Mutating a minibinder against propane monooxygenase coupling protein

The target is a bacterial propane monooxygenase coupling protein.

Target sequence: MTSTAPQGFSANHTSSNRCGVTLMNNQNGHVVADVMRGKDHVTVTDYPSMIRVDGERVLTFDFDEISKALGFDFDQADFEEIMSTHYGRMVHLDDRTMLFANPEDAAEYIDFDLTPVD

Starting binder sequence: SPPPPPTPEEREIVEAARGMDPDDFVEEVKKEPYLLDLFRRGVERLSGKEKRFAAIQLEIVEYKLQ

Here is the predicted structure of the unmutated complex.
């Protein structure tokens, strides 16, 4: 099978040092985007049908911050409901969702917090 | 009869575009416009959830190319 991707064009790594998610442009999506808009190294872009949130190296969606902005509880299931696509390695924790541009940076959050042993 | 699935080339481009920063993919399209044709055809041949997610990425890419 011959690849049609250009030389140096690979799905196996990003060259951008960024990570990101696409959110629905509904009420919850806009509140999440507004929470993120005030953070260092985060870019929020509004498109006609969706919202893009991009971060340099790492993105953190803190559910306590989002809940406070909404005025009611927001958890992982609520985040998954409004998130359509992403790029970067996504890590789901109890109190936040993180994305990393470099998958190796995610390892410390997976090995210590999410691998209980018998 | 249902439409044929994406070709291997179309699937490769759809998967590459989904895993990339859209700005990077737009720059590749500017170098090789045929990549956008492959992406569009791949999306047209997808179905269900996979199509919805690929179409979102395609919308972003096309918006940036306007």

All structures and binding effects described here are computed, not measured.

What happens when the binder's Ile13 goes to Ala in helix 1 and Gln57 to Ile in helix 4?

Result: The design is predicted to bind more weakly, so the start remains the running best. Neither binder can be placed reliably on the target, so contacts cannot explain the loss, and either mutation could be responsible.

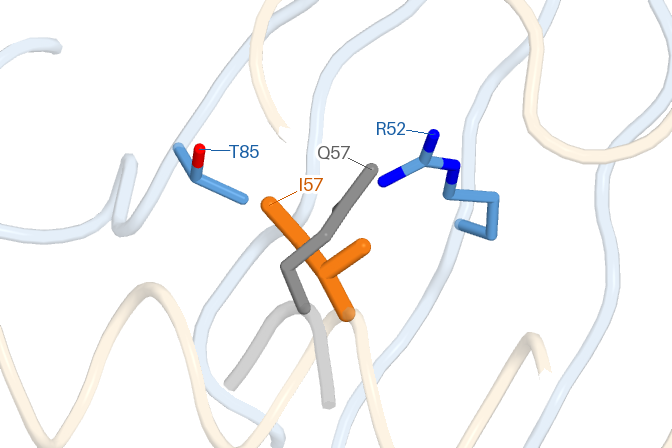
Gln57 to Ile near target Arg52 and Thr85, with the old side chain in gray, the new one in orange and target residues in blue. Only one of the repeated predictions is pictured each time, with dashes for its possible hydrogen bonds; the discussion ignores those that don't recur across predictions.

What does Ile56 to Met do in binder helix 4?

Result: Predicted binding is about the same, and Ile56 stays. A branched hydrophobic side chain becomes a flexible one, with the binding geometry uncertain for both.

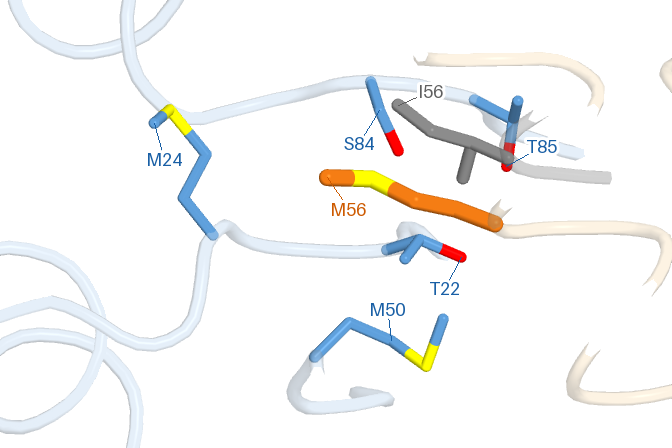
Ile56 to Met, with target Thr22, Met24, Met50, Ser84 and Thr85.

How does Glu12 to Gln in binder helix 1 fare?

Result: The modelled interaction is essentially unchanged, and the mutation is left behind. Gln removes a negative charge while keeping a similar shape, but the docking remains unresolved.

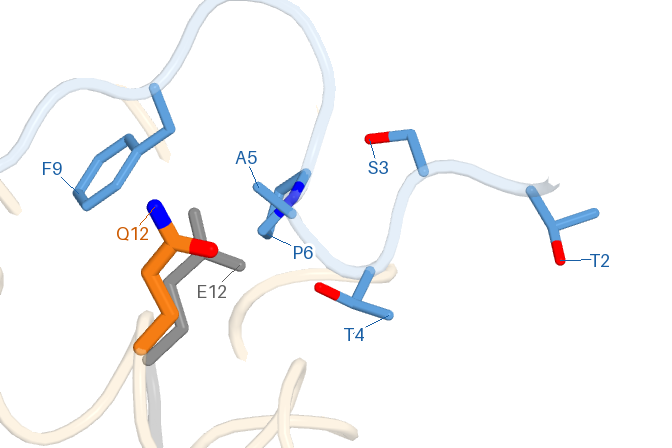
Glu12 to Gln, with target Thr2 through Pro6 and Phe9.

What about Asp21 to Val, in the loop before binder helix 2?

Result: This is a predicted loss, so Asp21 stays. Neither model offers trustworthy contacts. Aspartate often caps the start of a helix, and losing that role or its charge may be the cost.

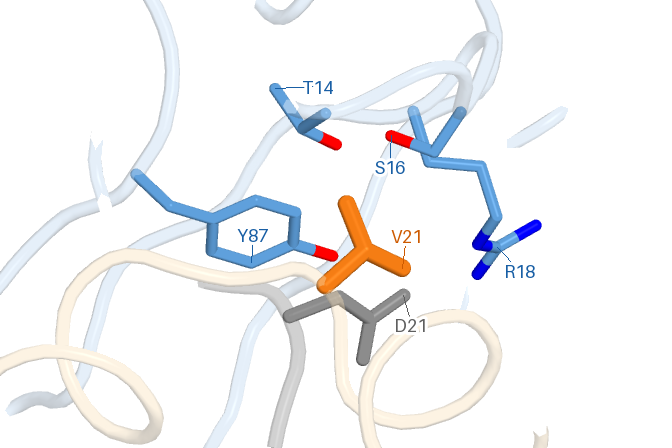
Asp21 to Val, with target Thr14, Ser16, Arg18 and Tyr87.

What if the binder takes Glu12 to Asp in helix 1 and Glu59 to Asp in helix 4?

Result: The pair underperforms in silico and is dropped. Both mutations shorten a side chain while keeping its charge. Reduced reach or aspartate's lower helix preference could matter, but there is no dependable complex to check.

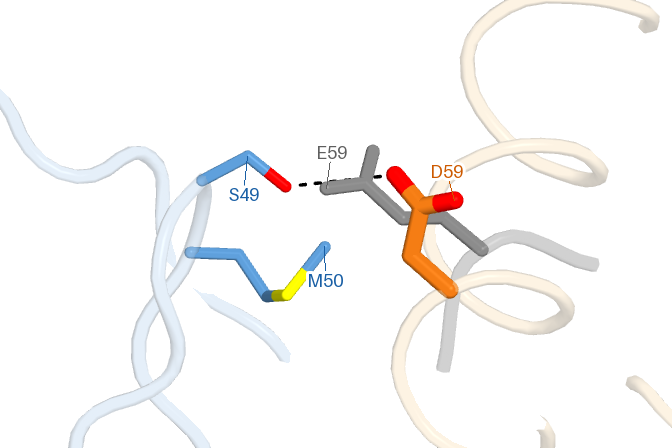
Glu59 to Asp, with target Ser49 and Met50.

How does the binder respond to Leu38 to Ile in helix 3 with Tyr63 to Arg in helix 4?

Result: It becomes a poorer predicted binder, and neither mutation is kept. One moves a branch closer to the backbone, and the other trades an aromatic ring for a positive charge. The placement is too uncertain to suggest which matters.

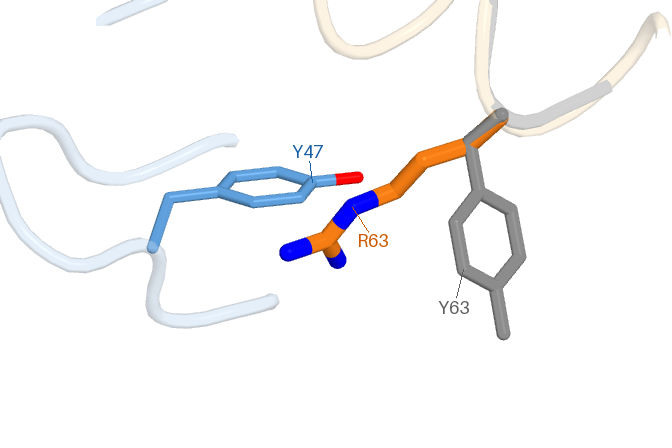
Tyr63 to Arg near target Tyr47, with the old binder laid onto the new pose.

What follows from Asp21 to Gln in the binder's loop together with Phe53 to Glu in helix 4?

Result: The modelled interaction gets weaker, and the pair is discarded. There are again no reliable contacts to compare. Both designs that replace Asp21 lose ground, which suggests that the aspartate is useful, although Glu53 could also contribute here.

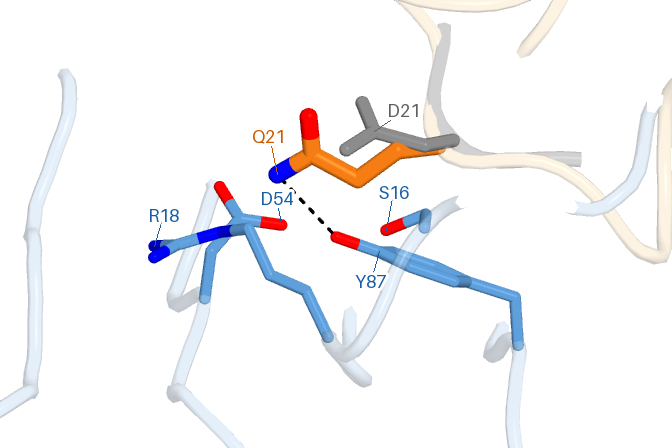
Asp21 to Gln, with target Ser16, Arg18, Asp54 and Tyr87.

What is the effect of Glu12 to Pro in binder helix 1?

Result: There is no clear predicted gain or loss, so Glu12 stays. The binder's position remains unsettled. Proline usually disrupts helices, but may be tolerated this near the beginning of one.

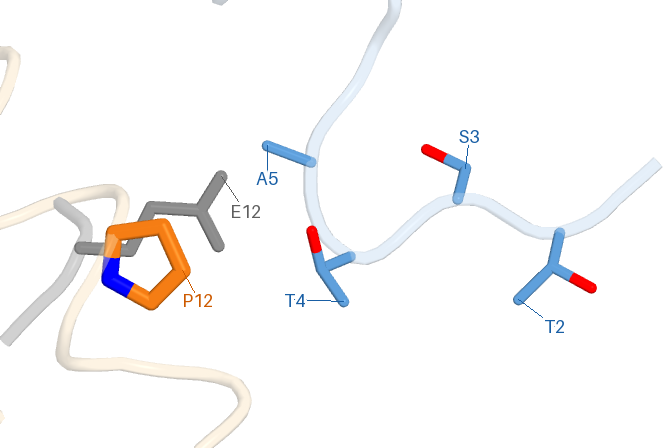
Glu12 to Pro, with target Thr2, Ser3, Thr4 and Ala5.

How does Tyr63 to Thr in binder helix 4 perform on its own?

Result: It is predicted to bind more weakly, leaving the start as the running best. Even without a credible docking, this single mutation shows that position 63 matters to the prediction. Threonine may be too small, or less suited to the helix.

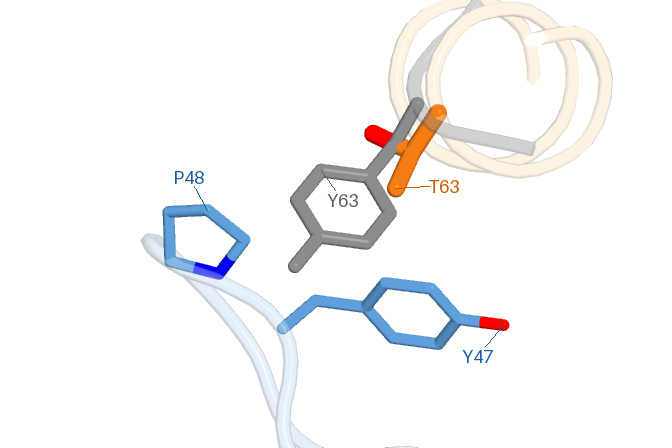
Tyr63 to Thr, with target Tyr47 and Pro48.

What does Asp24 to Val do in binder helix 2?

Result: The design is predicted to bind more tightly and becomes the running best. The previously uncertain complex now has a well-defined arrangement, with Val24 resting against target Thr14. Valine can pack against threonine's methyl group and is easier to shield from water than a charged aspartate, which may explain the gain.

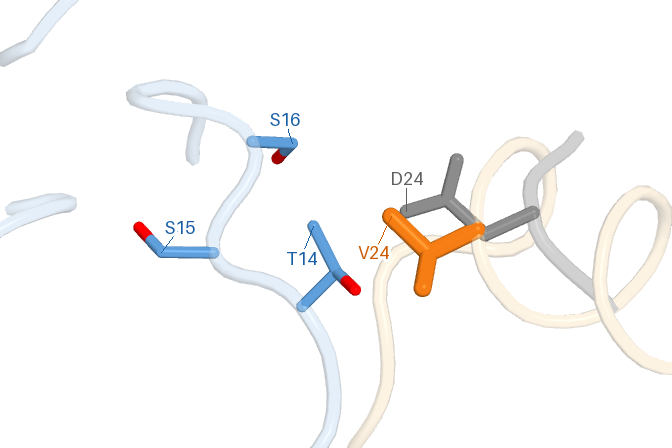
Asp24 to Val, with target Thr14, Ser15 and Ser16.

What happens with Met20 to Tyr, in the loop after binder helix 1, plus Tyr63 to Gln in helix 4?

Result: The combination is a predicted loss and is not carried forward. In the running best, Met20 lies against target Phe9, and Tyr63 against target Tyr47 and Pro48. After the mutations, the binder can no longer be placed with confidence. A rigid ring may fit poorly at position 20, or the ring at 63 may be missed, as the earlier threonine design suggests.

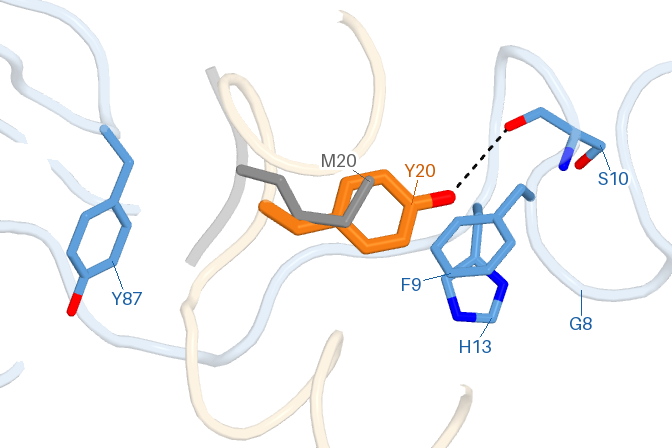
Met20 to Tyr, with target Gly8, Phe9, Ser10, His13 and Tyr87.

How do Phe53 to Lys and Ile56 to Leu, both in binder helix 4, fare together?

Result: They outperform the running best in silico, and both join Val24. Phe53 touches target Ser84 and Thr85, whereas Lys53 keeps only Thr85. Ile56 meets target Thr22 and Met50, whereas Leu56 meets Ser49 and Met50. Lysine may suit this polar patch, while leucine favors a helix and preserves hydrophobic packing with the methionine. Their contributions cannot be separated.

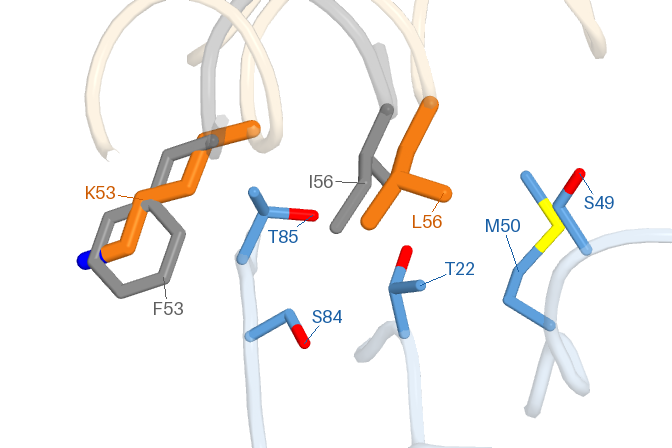
Ile56 to Leu and Phe53 to Lys, with target Thr22, Ser49, Met50, Ser84 and Thr85.

What about Glu28 to Ala in binder helix 2 with Leu35 to Ile in helix 3?

Result: The modelled interaction gets stronger, and both mutations enter the running best. Each position contacts target Phe9 before and after, though position 35 gives up target Pro6. Elsewhere, binder Glu59 gains packing against target Ser49. Removing a charge beside the phenylalanine ring may help, as may reshaping the hydrophobic surface around it, but neither mutation is tested alone.

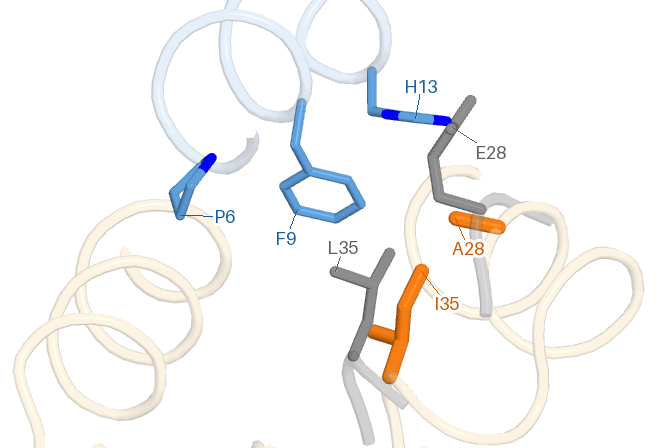
Glu28 to Ala and Leu35 to Ile, with target Pro6, Phe9 and His13.

What comes of Arg18 to Ile in binder helix 1?

Result: This is a better predicted binder and the new running best. The arginine only grazes target His86, while isoleucine settles against target Thr85. A compact nonpolar side chain plausibly fits the threonine's methyl group better than a long charged one. Binder Leu56 also picks up target Ser49 again, a contact that seems to vary between models.

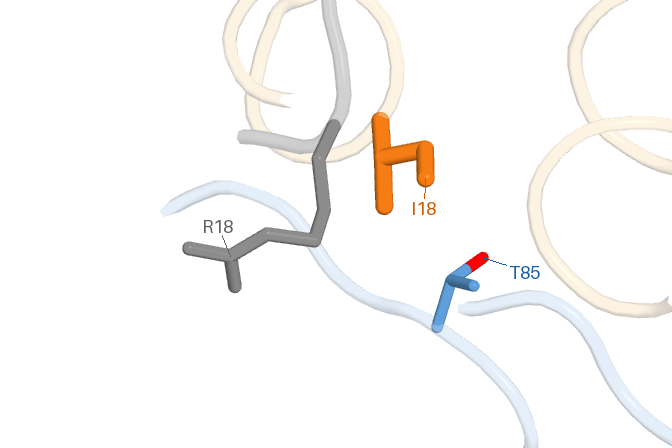
Binder Arg18 to Ile, with target Thr85.

What if the binder takes Glu9 to Tyr in helix 1 and Lys64 to Leu in helix 4?

Result: The design underperforms in silico, and both mutations are dropped. Glu9 sits against target Ala5, but Tyr9 finds no stable partner. Lys64 lies near the similarly charged target Arg18, and Leu64 removes that pairing while only brushing target Tyr47 and Arg52.

Elsewhere, binder Asp21 and Asp23 gain salt bridges to target Arg52, binder Gln57 gains a hydrogen bond to target Thr85, and binder Leu56 loses target Ser49. The lost packing may outweigh these attractive-looking additions, but the contacts do not clearly explain the outcome.

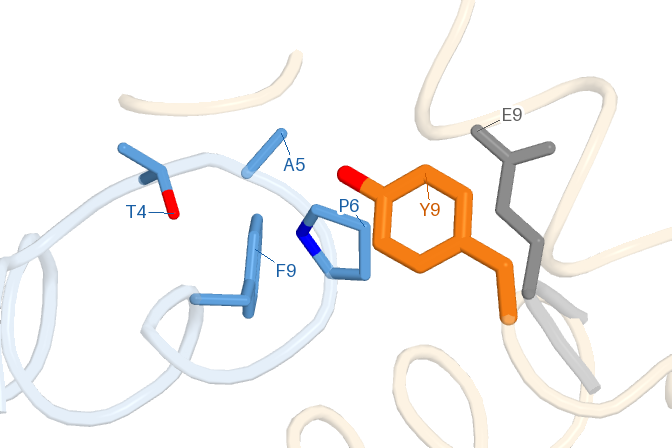
Glu9 to Tyr, with target Thr4, Ala5, Pro6 and Phe9.

How does Tyr63 to His in binder helix 4 compare?

Result: Predicted binding holds about level, and Tyr63 stays. Tyrosine contacts target Tyr47 and Pro48, while histidine retains just Tyr47. Since the designs with Arg, Thr or Gln here all lose ground, an aromatic ring against Tyr47 may be what counts, though Arg and Gln each come with another mutation.

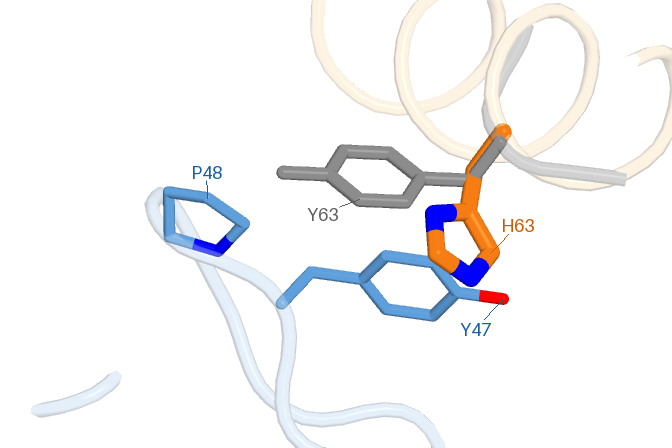
Tyr63 to His, with target Tyr47 and Pro48.

What does Gln57 to Glu do in binder helix 4?

Result: The design performs about the same in silico, so Gln57 is retained. Glutamine makes only glancing contact with target Arg52 and Thr85, whereas glutamate forms a salt bridge with Arg52. The cost of drawing those charges away from water may cancel their attraction.

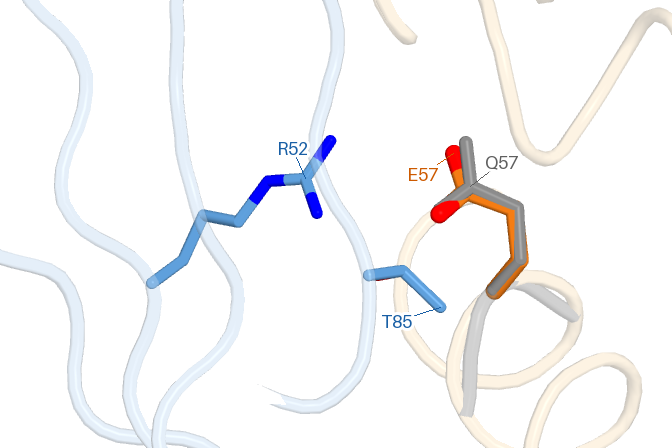
Gln57 to Glu, with target Arg52 and Thr85.

The best design overall carries Arg18 to Ile, Asp24 to Val, Glu28 to Ala, Leu35 to Ile, Phe53 to Lys and Ile56 to Leu. It is a far better predicted binder than the start, and its interface is modelled with confidence.

Final binder sequence: SPPPPPTPEEREIVEAAIGMDPDVFVEAVKKEPYILDLFRRGVERLSGKEKRKAALQLEIVEYKLQ

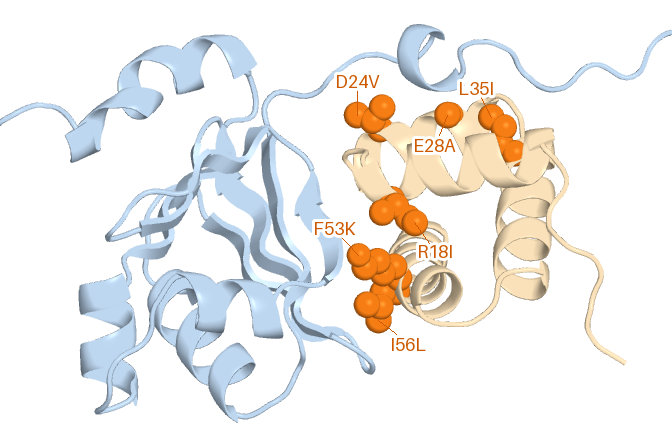
The whole final complex, with the target in pale blue, the binder in pale orange and side chains that differ from the start as orange spheres.

The predictions favor a nonpolar surround for target Phe9, supplied by binder Ile13, Ala16, Met20, Phe25, Ala28 and Ile35. Nearby, binder Glu9 and Tyr34 meet target Ala5 and Pro6. Binder helix 4 covers the target's stretch from Tyr47 to Arg52. Its hydrophobic Leu56 and Ile60 lie against target Met50, its Glu59 hydrogen bonds to target Ser49, and its position 63 appears to need a ring, Tyr or His, against target Tyr47.

Binder Ile18 and Lys53 pack against target Thr85. The gains traceable to single mutations both replace a charge with a branched hydrophobic side chain, at binder positions 18 and 24, although Val24's contact with target Thr14 does not persist in the final model. Negative charge appears useful at binder Asp21 and Asp23, which form salt bridges with target Arg18, and Asp21 also hydrogen bonds to target Ser16.

The predictions argue against Val at binder position 21 and Thr at 63, and suggest caution with any mutation that removes the acid or the ring there. Extra salt bridges to target Arg52 bring no predicted gain in the designs that make them. What the models favor is close nonpolar packing, with the acidic residues facing target Arg18 left in place.